Student: The target is a STAS domain-containing protein from Rheinheimera: MSVQITPKADFLVVEFGHDLTIFTVRDCYEALKKLTSMTMEKVILDLSAVNDFDSSGVQLVLWVMQHHKDKNFTLTHSENPAVSRVFQLYSLDFTSDAAAI

The starting antibody Fv is: VH: QVQLVQSGAEVKKPGASVKVSCKASGYTFTDYYISWVRQAPGQGLEWMGVIRSSYSQYYAQKLQGRVTMTTDTSTSTAYMELRSLRSDDTAVYYCARFDDQYMDVWGQGTTVTVSS VL: DIQMTQSPSSLSASVGDRVTITCRASEDLFVLVSWYQQKPGKAPKLLIYATSNLETGVPSRFSGSGSGTDFTLTISSLQPEDFATYYCQQIFGSVTFGQGTKLEIK

Predicted structure:
Amino acid sequence: MSVQITPKADFLVVEFGHDLTIFTVRDCYEALKKLTSMTMEKVILDLSAVNDFDSSGVQLVLWVMQHHKDKNFTLTHSENPAVSRVFQLYSLDFTSDAAAI
Amino acid sequence: QVQLVQSGAEVKKPGASVKVSCKASGYTFTDYYISWVRQAPGQGLEWMGVIRSSYSQYYAQKLQGRVTMTTDTSTSTAYMELRSLRSDDTAVYYCARFDDQYMDVWGQGTTVTVSS
Amino acid sequence: DIQMTQSPSSLSASVGDRVTITCRASEDLFVLVSWYQQKPGKAPKLLIYATSNLETGVPSRFSGSGSGTDFTLTISSLQPEDFATYYCQQIFGSVTFGQGTKLEIK
Repeated sequence: MSVQITPKADFLVVEFGHDLTIFTVRDCYEALKKLTSMTMEKVILDLSAVNDFDSSGVQLVLWVMQHHKDKNFTLTHSENPAVSRVFQLYSLDFTSDAAAI
Repeated sequence: QVQLVQSGAEVKKPGASVKVSCKASGYTFTDYYISWVRQAPGQGLEWMGVIRSSYSQYYAQKLQGRVTMTTDTSTSTAYMELRSLRSDDTAVYYCARFDDQYMDVWGQGTTVTVSS
Repeated sequence: DIQMTQSPSSLSASVGDRVTITCRASEDLFVLVSWYQQKPGKAPKLLIYATSNLETGVPSRFSGSGSGTDFTLTISSLQPEDFATYYCQQIFGSVTFGQGTKLEIK
């Protein structure tokens, strides 16, 4: 299971599974298209469970934020070593965004 | 020095199978994926699939059901087997080391000719 | 899958010319486009990764740029050894190559 979207009182939580890679990203992509039909503005992208992450994962995270410009995204647990190492290759730093919840 | 060395050229008849090997050296084999790419004469590059291990592989949709990719970590070798060969499978088959987003080291290529 | 449409399919130019090859993605994605050079009878060689980063050992006359759906490879001053076919490549769920651009030197 690649991703789960959970509504909270006034925000959505997107929880990624253990693998966010070329092997799983298509399933995540299809599931995250559903955000278009959801009305909540605030969305948390939670990377805490991710153990395996590659360039497909980076593309998916950036795509979801760019595709849903009507929403306010916050990444949490981007300092997770599995994830932060790959983000650094793209000169991306989300650690200042970690306080959303 | 990172290097990928592939098995030699193959001539096959339609309906047969071919298995191409790709032996890696100069790096920790399990730290990278291996991708397979083929190129028919005078044509562009066609991605075939990617393998990390015998239980982590993803194949191009066009080849589903005909291709099997495996690895042997004790010899640092990747394998690609293409079954039920047709004349339009005639191509040079490449393996390439694949990490975050790109194929930085390529094998020399293996020519597979399918003719009656 | 994302399609990568590369143009032109072939191109003739003189030594010293500035050459631009383009690649268009069928969908607006975060940019992870790579460029490869292939000479006849040889395996492809990585030139540019992550849209704009030069691979080690690649001459500085090569550069990459792009955003959204439009990506370019530029050779600022064409040299005789740049005769080759060039491919763009993206990865999103699967790997997709452009159909190639054959560069011929006059």

Tutor: All the structures and binding changes here come from computer prediction, with nothing measured in the lab.

Student: Each chain is numbered sequentially, with H: for heavy, L: for light and no prefix for the target. What happens with H:Arg52 to Tyr, in CDR-H2?

Tutor: The modelled interaction gets weaker. Arginine rests against Phe23 and forms a salt bridge with Asp52. Tyrosine keeps the Phe23 contact but has no positive charge to offer, which probably explains the loss. The starting design remains our template, the best so far.

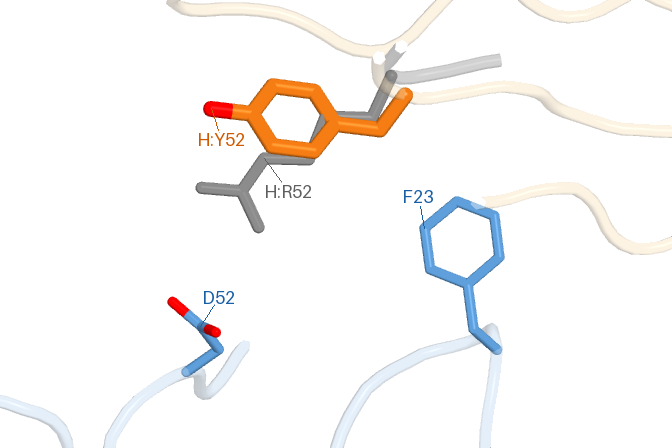
H:Arg52 to Tyr beside Phe23 and Asp52, with the old side chain gray, the new one orange and target residues blue. Throughout, dashed lines are the polar contacts of just the one model drawn; a bond that most other predictions lack is treated as absent in the text.

Student: How about H:Val50 to Ile in CDR-H2, with L:Ile91 to Tyr in CDR-L3?

Tutor: Together they are predicted to be neutral. H:Ile50 covers Ile22 and Phe23 just as valine does. L:Tyr91 adds hydrogen bonds to Ser56 and the Ile22 backbone, but its own backbone no longer bonds to Gln59. The gains and losses may cancel, and neither replacement is kept.

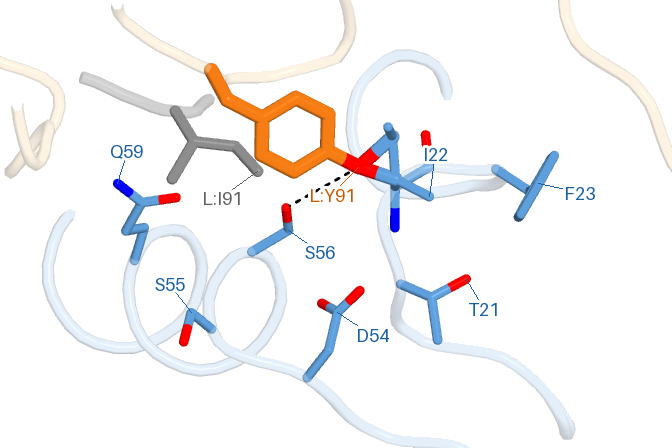
L:Ile91 to Tyr, with target residues including Ile22, Ser56 and Gln59.

Student: And H:Asp100 to Pro, in CDR-H3?

Tutor: Predicted binding hardly changes, so aspartate stays. The hydrogen bond to Ser55 comes from this position's backbone, and proline preserves it while also leaning on Asp54. An acidic side chain seems dispensable here.

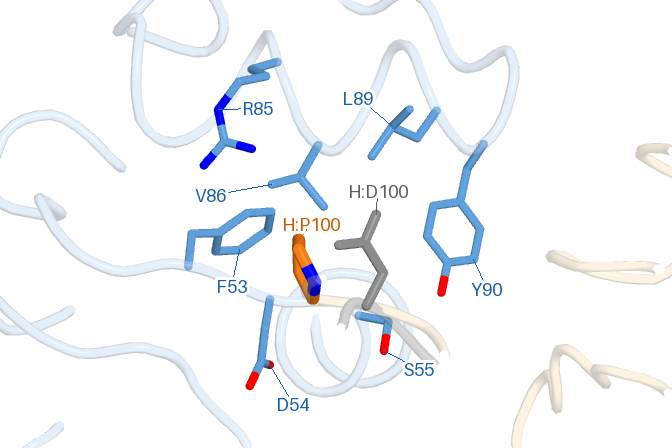
H:Asp100 to Pro, with target residues including Asp54 and Ser55.

Student: What does H:Tyr58 to Asn do in CDR-H2?

Tutor: It is predicted to boost binding, and it enters the template. Tyrosine lies against Phe23 and Arg26 and hydrogen-bonds to the latter. The shorter asparagine bonds to the backbone of Ile22. A compact amide that satisfies an exposed backbone group may suit this spot better than a bulky ring.

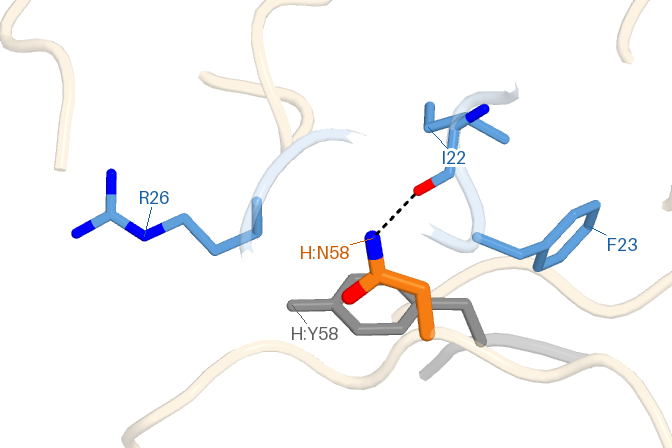
H:Tyr58 to Asn, with Ile22, Phe23 and Arg26.

Student: The next trial combines H:Phe98 to Tyr in CDR-H3 with L:Val31 to Ile in CDR-L1.

Tutor: The modelled interaction gets stronger, and both are carried forward. Neither old residue holds a steady contact in the template, while H:Tyr98 grazes Ile22 and Ser56, and L:Ile31 brushes Gln59. Elsewhere H:Arg52 gains a salt bridge to Asp19, though L:Phe92 leaves Leu60. The slightly larger side chains may adjust how the loops sit, but neither can be credited alone.

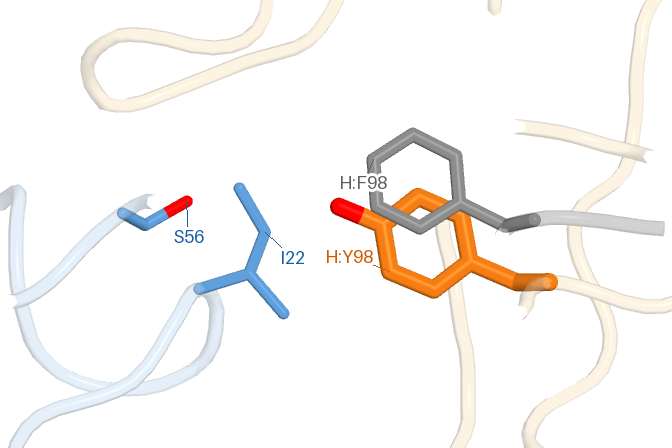
H:Phe98 to Tyr, with Ile22 and Ser56.

Student: What about H:Tyr98 to His, with L:Leu29 to Phe in CDR-L1?

Tutor: This version is predicted to bind about equally well, so the template stands. Histidine only just reaches Ile22. L:Phe29 keeps leucine's contact with Trp63 and swaps His67 for Tyr29. Aromatic neighbours ought to suit a ring, but any benefit may be offset as H:Arg52 loses its bridge to Asp52 and H:Gln101 its bond to Tyr90.

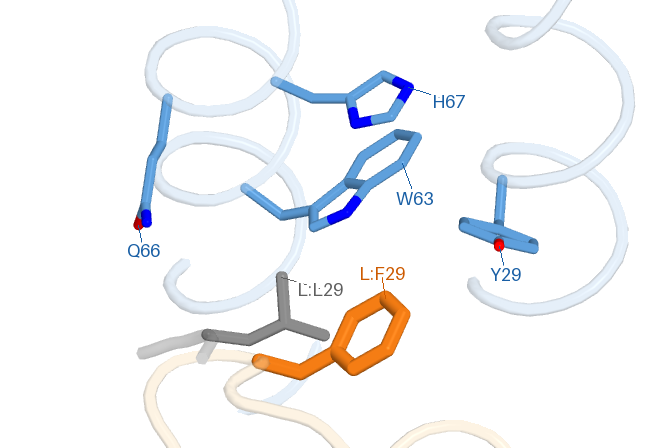
L:Leu29 to Phe, with Tyr29, Trp63, Gln66 and His67.

Student: And H:Asn58 to Arg?

Tutor: That gives a poorer predicted binder, and asparagine stays. In the current template it touches Phe23 and hydrogen-bonds to both Arg26 and the Ile22 backbone. Arginine retains only the Phe23 contact and brings positive charge near Arg26. Tyrosine also lacks the bond to Ile22, which supports the idea that this bond matters.

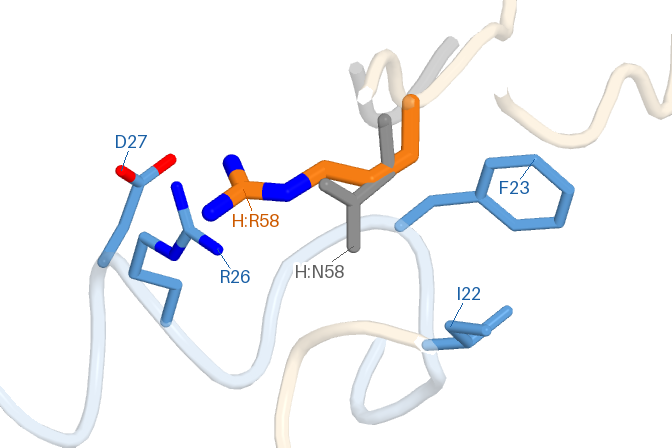
H:Asn58 to Arg, with Ile22, Phe23, Arg26 and Asp27.

Student: How does H:Tyr59 to Phe in CDR-H2 fare, together with L:Ala50 to Ile in CDR-L2?

Tutor: The pair is predicted to be neutral and is left out. H:Tyr59 bonds to Arg26 through its backbone, so removing the hydroxyl leaves that intact. L:Ile50, despite its extra bulk, skims Tyr90 just as alanine does.

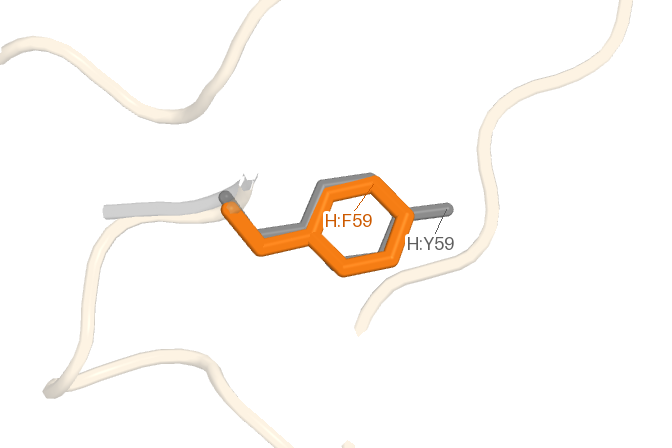
Close-up of H:Tyr59 to Phe, with no target residue near enough to be drawn.

Student: What follows from H:Tyr33 to Asp in CDR-H1, plus H:Asp100 to Glu?

Tutor: They are predicted to diminish binding, so neither is kept. H:Asp33 still touches Phe23, but a carboxylate is a poor partner for a hydrophobic ring. H:Glu100 reaches Arg85 for a salt bridge, yet gives up aspartate's hydrogen bonds to Ser55. H:Arg52 also loses Asp19. Either replacement could be responsible, and a new salt bridge evidently guarantees nothing.

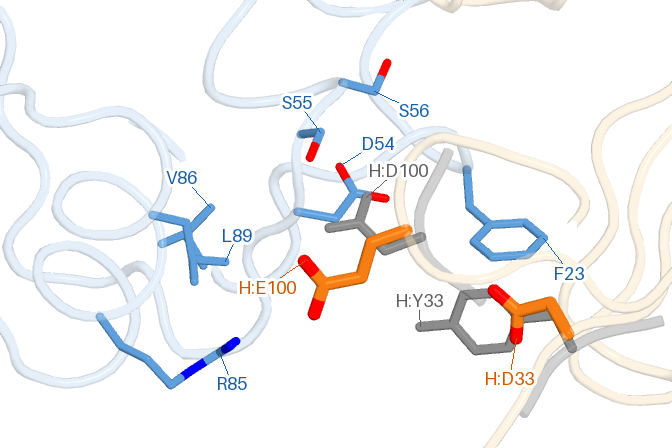
H:Asp100 to Glu and H:Tyr33 to Asp, with target residues including Phe23, Asp54, Ser55 and Arg85.

Student: Now L:Leu29 to Val and L:Leu32 to Tyr, both in CDR-L1?

Tutor: The modelled interaction gets much weaker, and the template is unchanged. Valine loses leucine's contacts with Trp63 and His67, though its backbone bonds to Gln59. L:Tyr32 adds Val58 to the existing contacts with Gln59 and Tyr90, while L:Phe30 and L:Ile91 lose their hold on Gln59. The larger ring may crowd that helix, but this trial cannot separate the two replacements.

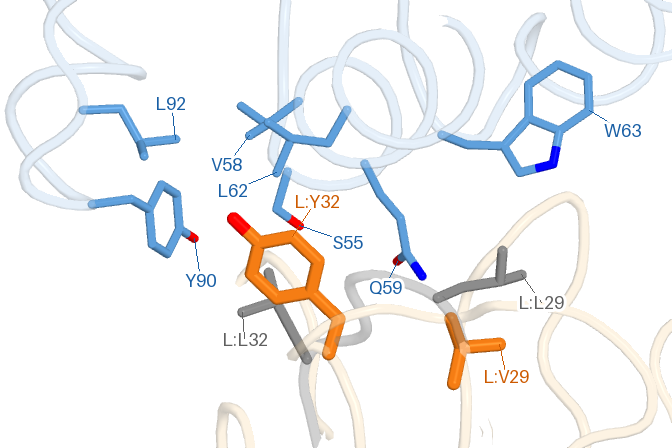
L:Leu32 to Tyr and L:Leu29 to Val, with target residues including Val58, Gln59, Trp63 and Tyr90.

Student: What about L:Thr51 to Ala, in CDR-L2?

Tutor: It is predicted to be beneficial and joins the template. Neither residue makes a steady target contact, so the effect looks indirect. In neighbouring CDR-L1, L:Phe30 gains Tyr90 and Leu92, and L:Leu29 leaves Trp63 and takes over the backbone bond to Gln59 from L:Phe30. Perhaps the smaller side chain lets that loop settle differently.

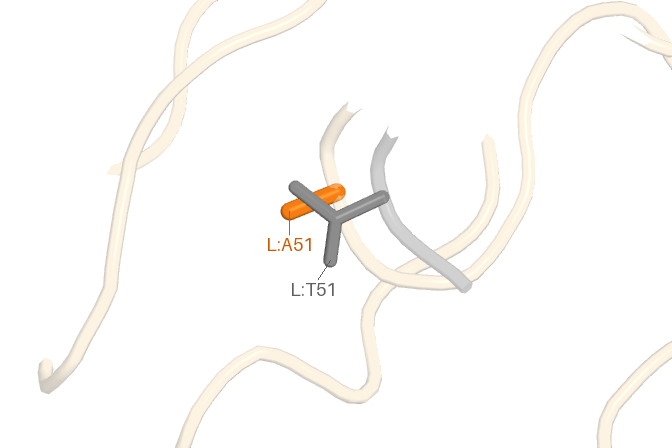
Close-up of L:Thr51 to Ala, with no target residue within drawing range.

Student: And L:Phe30 to Trp, together with L:Leu32 to Tyr?

Tutor: That design is predicted to bind far worse and is set aside. Tryptophan meets the same Leu62, Tyr90 and Leu92 as phenylalanine. L:Tyr32 again adds Val58, while L:Ile31 loses Tyr90 and H:Arg52 loses Asp19. Both trials with L:Tyr32 fall sharply, so its bulk is the likeliest cause, although it is never tried alone.

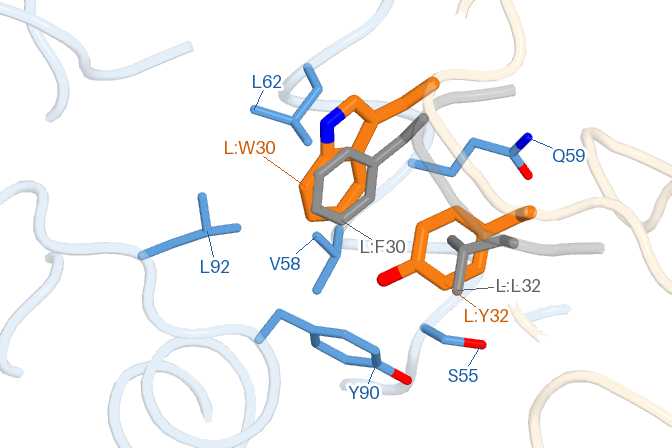
L:Phe30 to Trp and L:Leu32 to Tyr, with target residues including Val58, Leu62, Tyr90 and Leu92.

Student: In CDR-L3, what do L:Gly93 to Leu and L:Ser94 to Glu do?

Tutor: They make a better predicted binder, and both go into the template. Glycine and serine scarcely reach the target around Arg26. Leucine now nestles against Arg26 and Tyr29, and glutamate forms a salt bridge with Arg26. Together, the added nonpolar surface and complementary charge apparently outweigh the hydrogen bonds to Arg26 that H:Asn58 and H:Tyr59 give up.

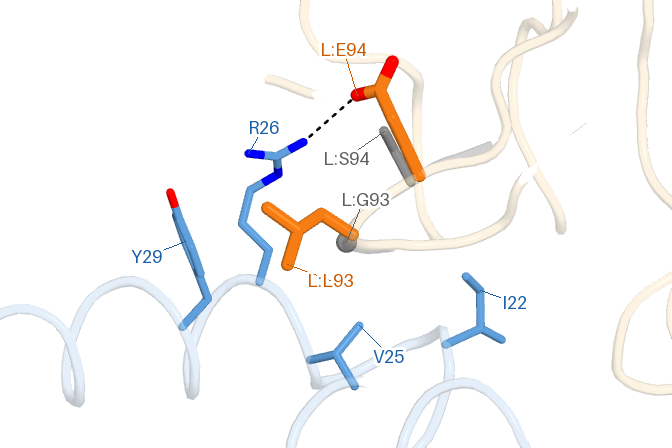
L:Gly93 to Leu and L:Ser94 to Glu, with Ile22, Val25, Arg26 and Tyr29.

Student: How about L:Glu27 to Thr, in CDR-L1?

Tutor: The modelled interaction stays about the same, so glutamate remains. Both side chains only graze Trp63, which suggests that this edge position contributes little.

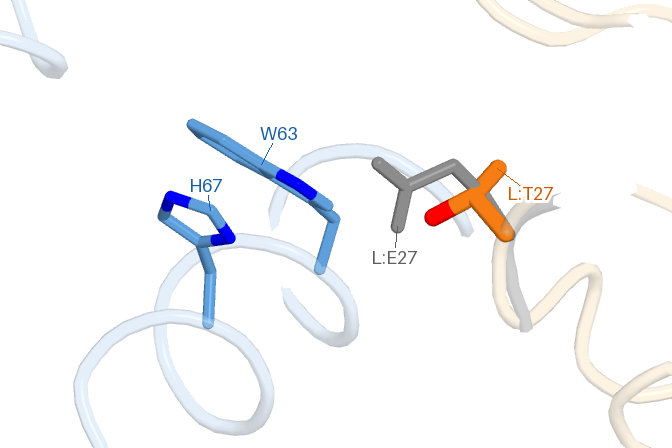
L:Glu27 to Thr, with Trp63 and His67.

Student: And H:Tyr98 to Val, with H:Asp100 to Ser?

Tutor: The combination is predicted to be deleterious and is dropped. Valine loses tyrosine's light touch on Ile22 and Ser56. Serine removes a negative charge near Asp54, which might be expected to help, but it loses the hydrogen bonds to Ser55. L:Leu29 and L:Phe92 also lose their backbone bonds to Gln59. The two shorter side chains may leave the interface less well supported.

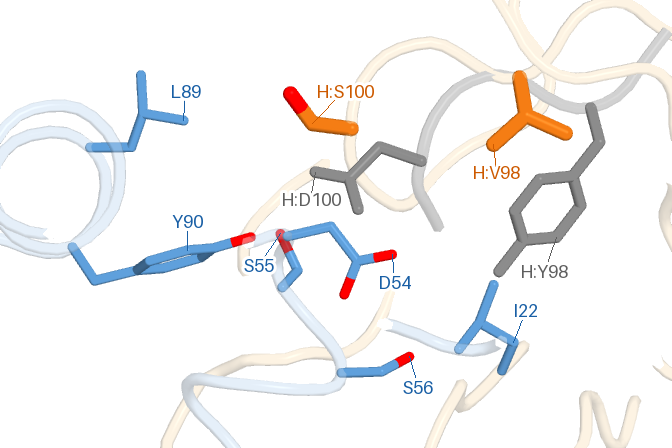
H:Asp100 to Ser and H:Tyr98 to Val, with target residues including Ile22, Asp54, Ser55 and Ser56.

Student: Which design is best overall?

Tutor: The one carrying H:Asn58, H:Tyr98, L:Ile31, L:Ala51, L:Leu93 and L:Glu94. It is predicted to bind far better than the start, with a confidently modelled interface.

Its sequence is: VH: QVQLVQSGAEVKKPGASVKVSCKASGYTFTDYYISWVRQAPGQGLEWMGVIRSSYSQNYAQKLQGRVTMTTDTSTSTAYMELRSLRSDDTAVYYCARYDDQYMDVWGQGTTVTVSS VL: DIQMTQSPSSLSASVGDRVTITCRASEDLFILVSWYQQKPGKAPKLLIYAASNLETGVPSRFSGSGSGTDFTLTISSLQPEDFATYYCQQIFLEVTFGQGTKLEIK

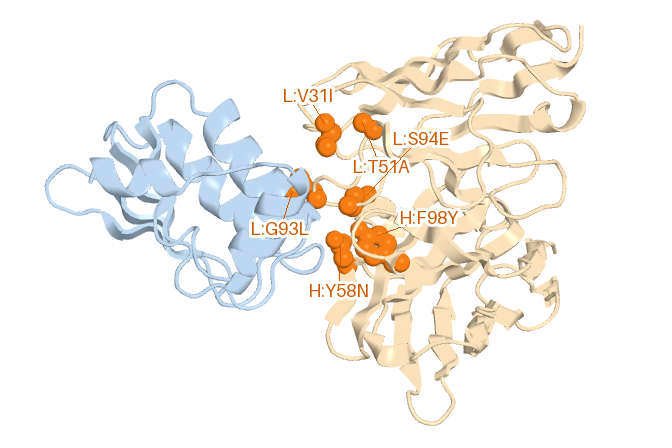
The whole final complex, with the target pale blue, the binder pale orange and side chains that differ from the start as orange spheres.

Student: So what does this target want from a binder?

Tutor: The predictions favor nonpolar cover for Ile22 and Phe23, supplied by H:Val50 and H:Tyr33, and a small amide at H:58 that bonds to the Ile22 backbone. They favor complementary charges, with H:Arg52 facing Asp19 and Asp52, and L:Glu94 and L:Asp1 facing Arg26. In CDR-H3, H:100 should keep its hydrogen bonding to Ser55, as aspartate and proline both do, while H:Gln101 bonds to Tyr90.

The light chain supplies a broad hydrophobic face. L:Phe30, L:Ile31 and L:Leu32 gather around Tyr90, L:Phe92 lies against Tyr29, Gln59, Leu60 and Trp63, and L:Leu93 covers Arg26 and Tyr29. Away from the target, a small residue is favored at L:51.

The predictions argue against trading away the charge at H:52 or putting a large side chain at H:58. On the less certain evidence of paired replacements, they also disfavor an acid at H:33, a small residue at H:98, losing the bonds to Ser55 and, above all, tyrosine at L:32.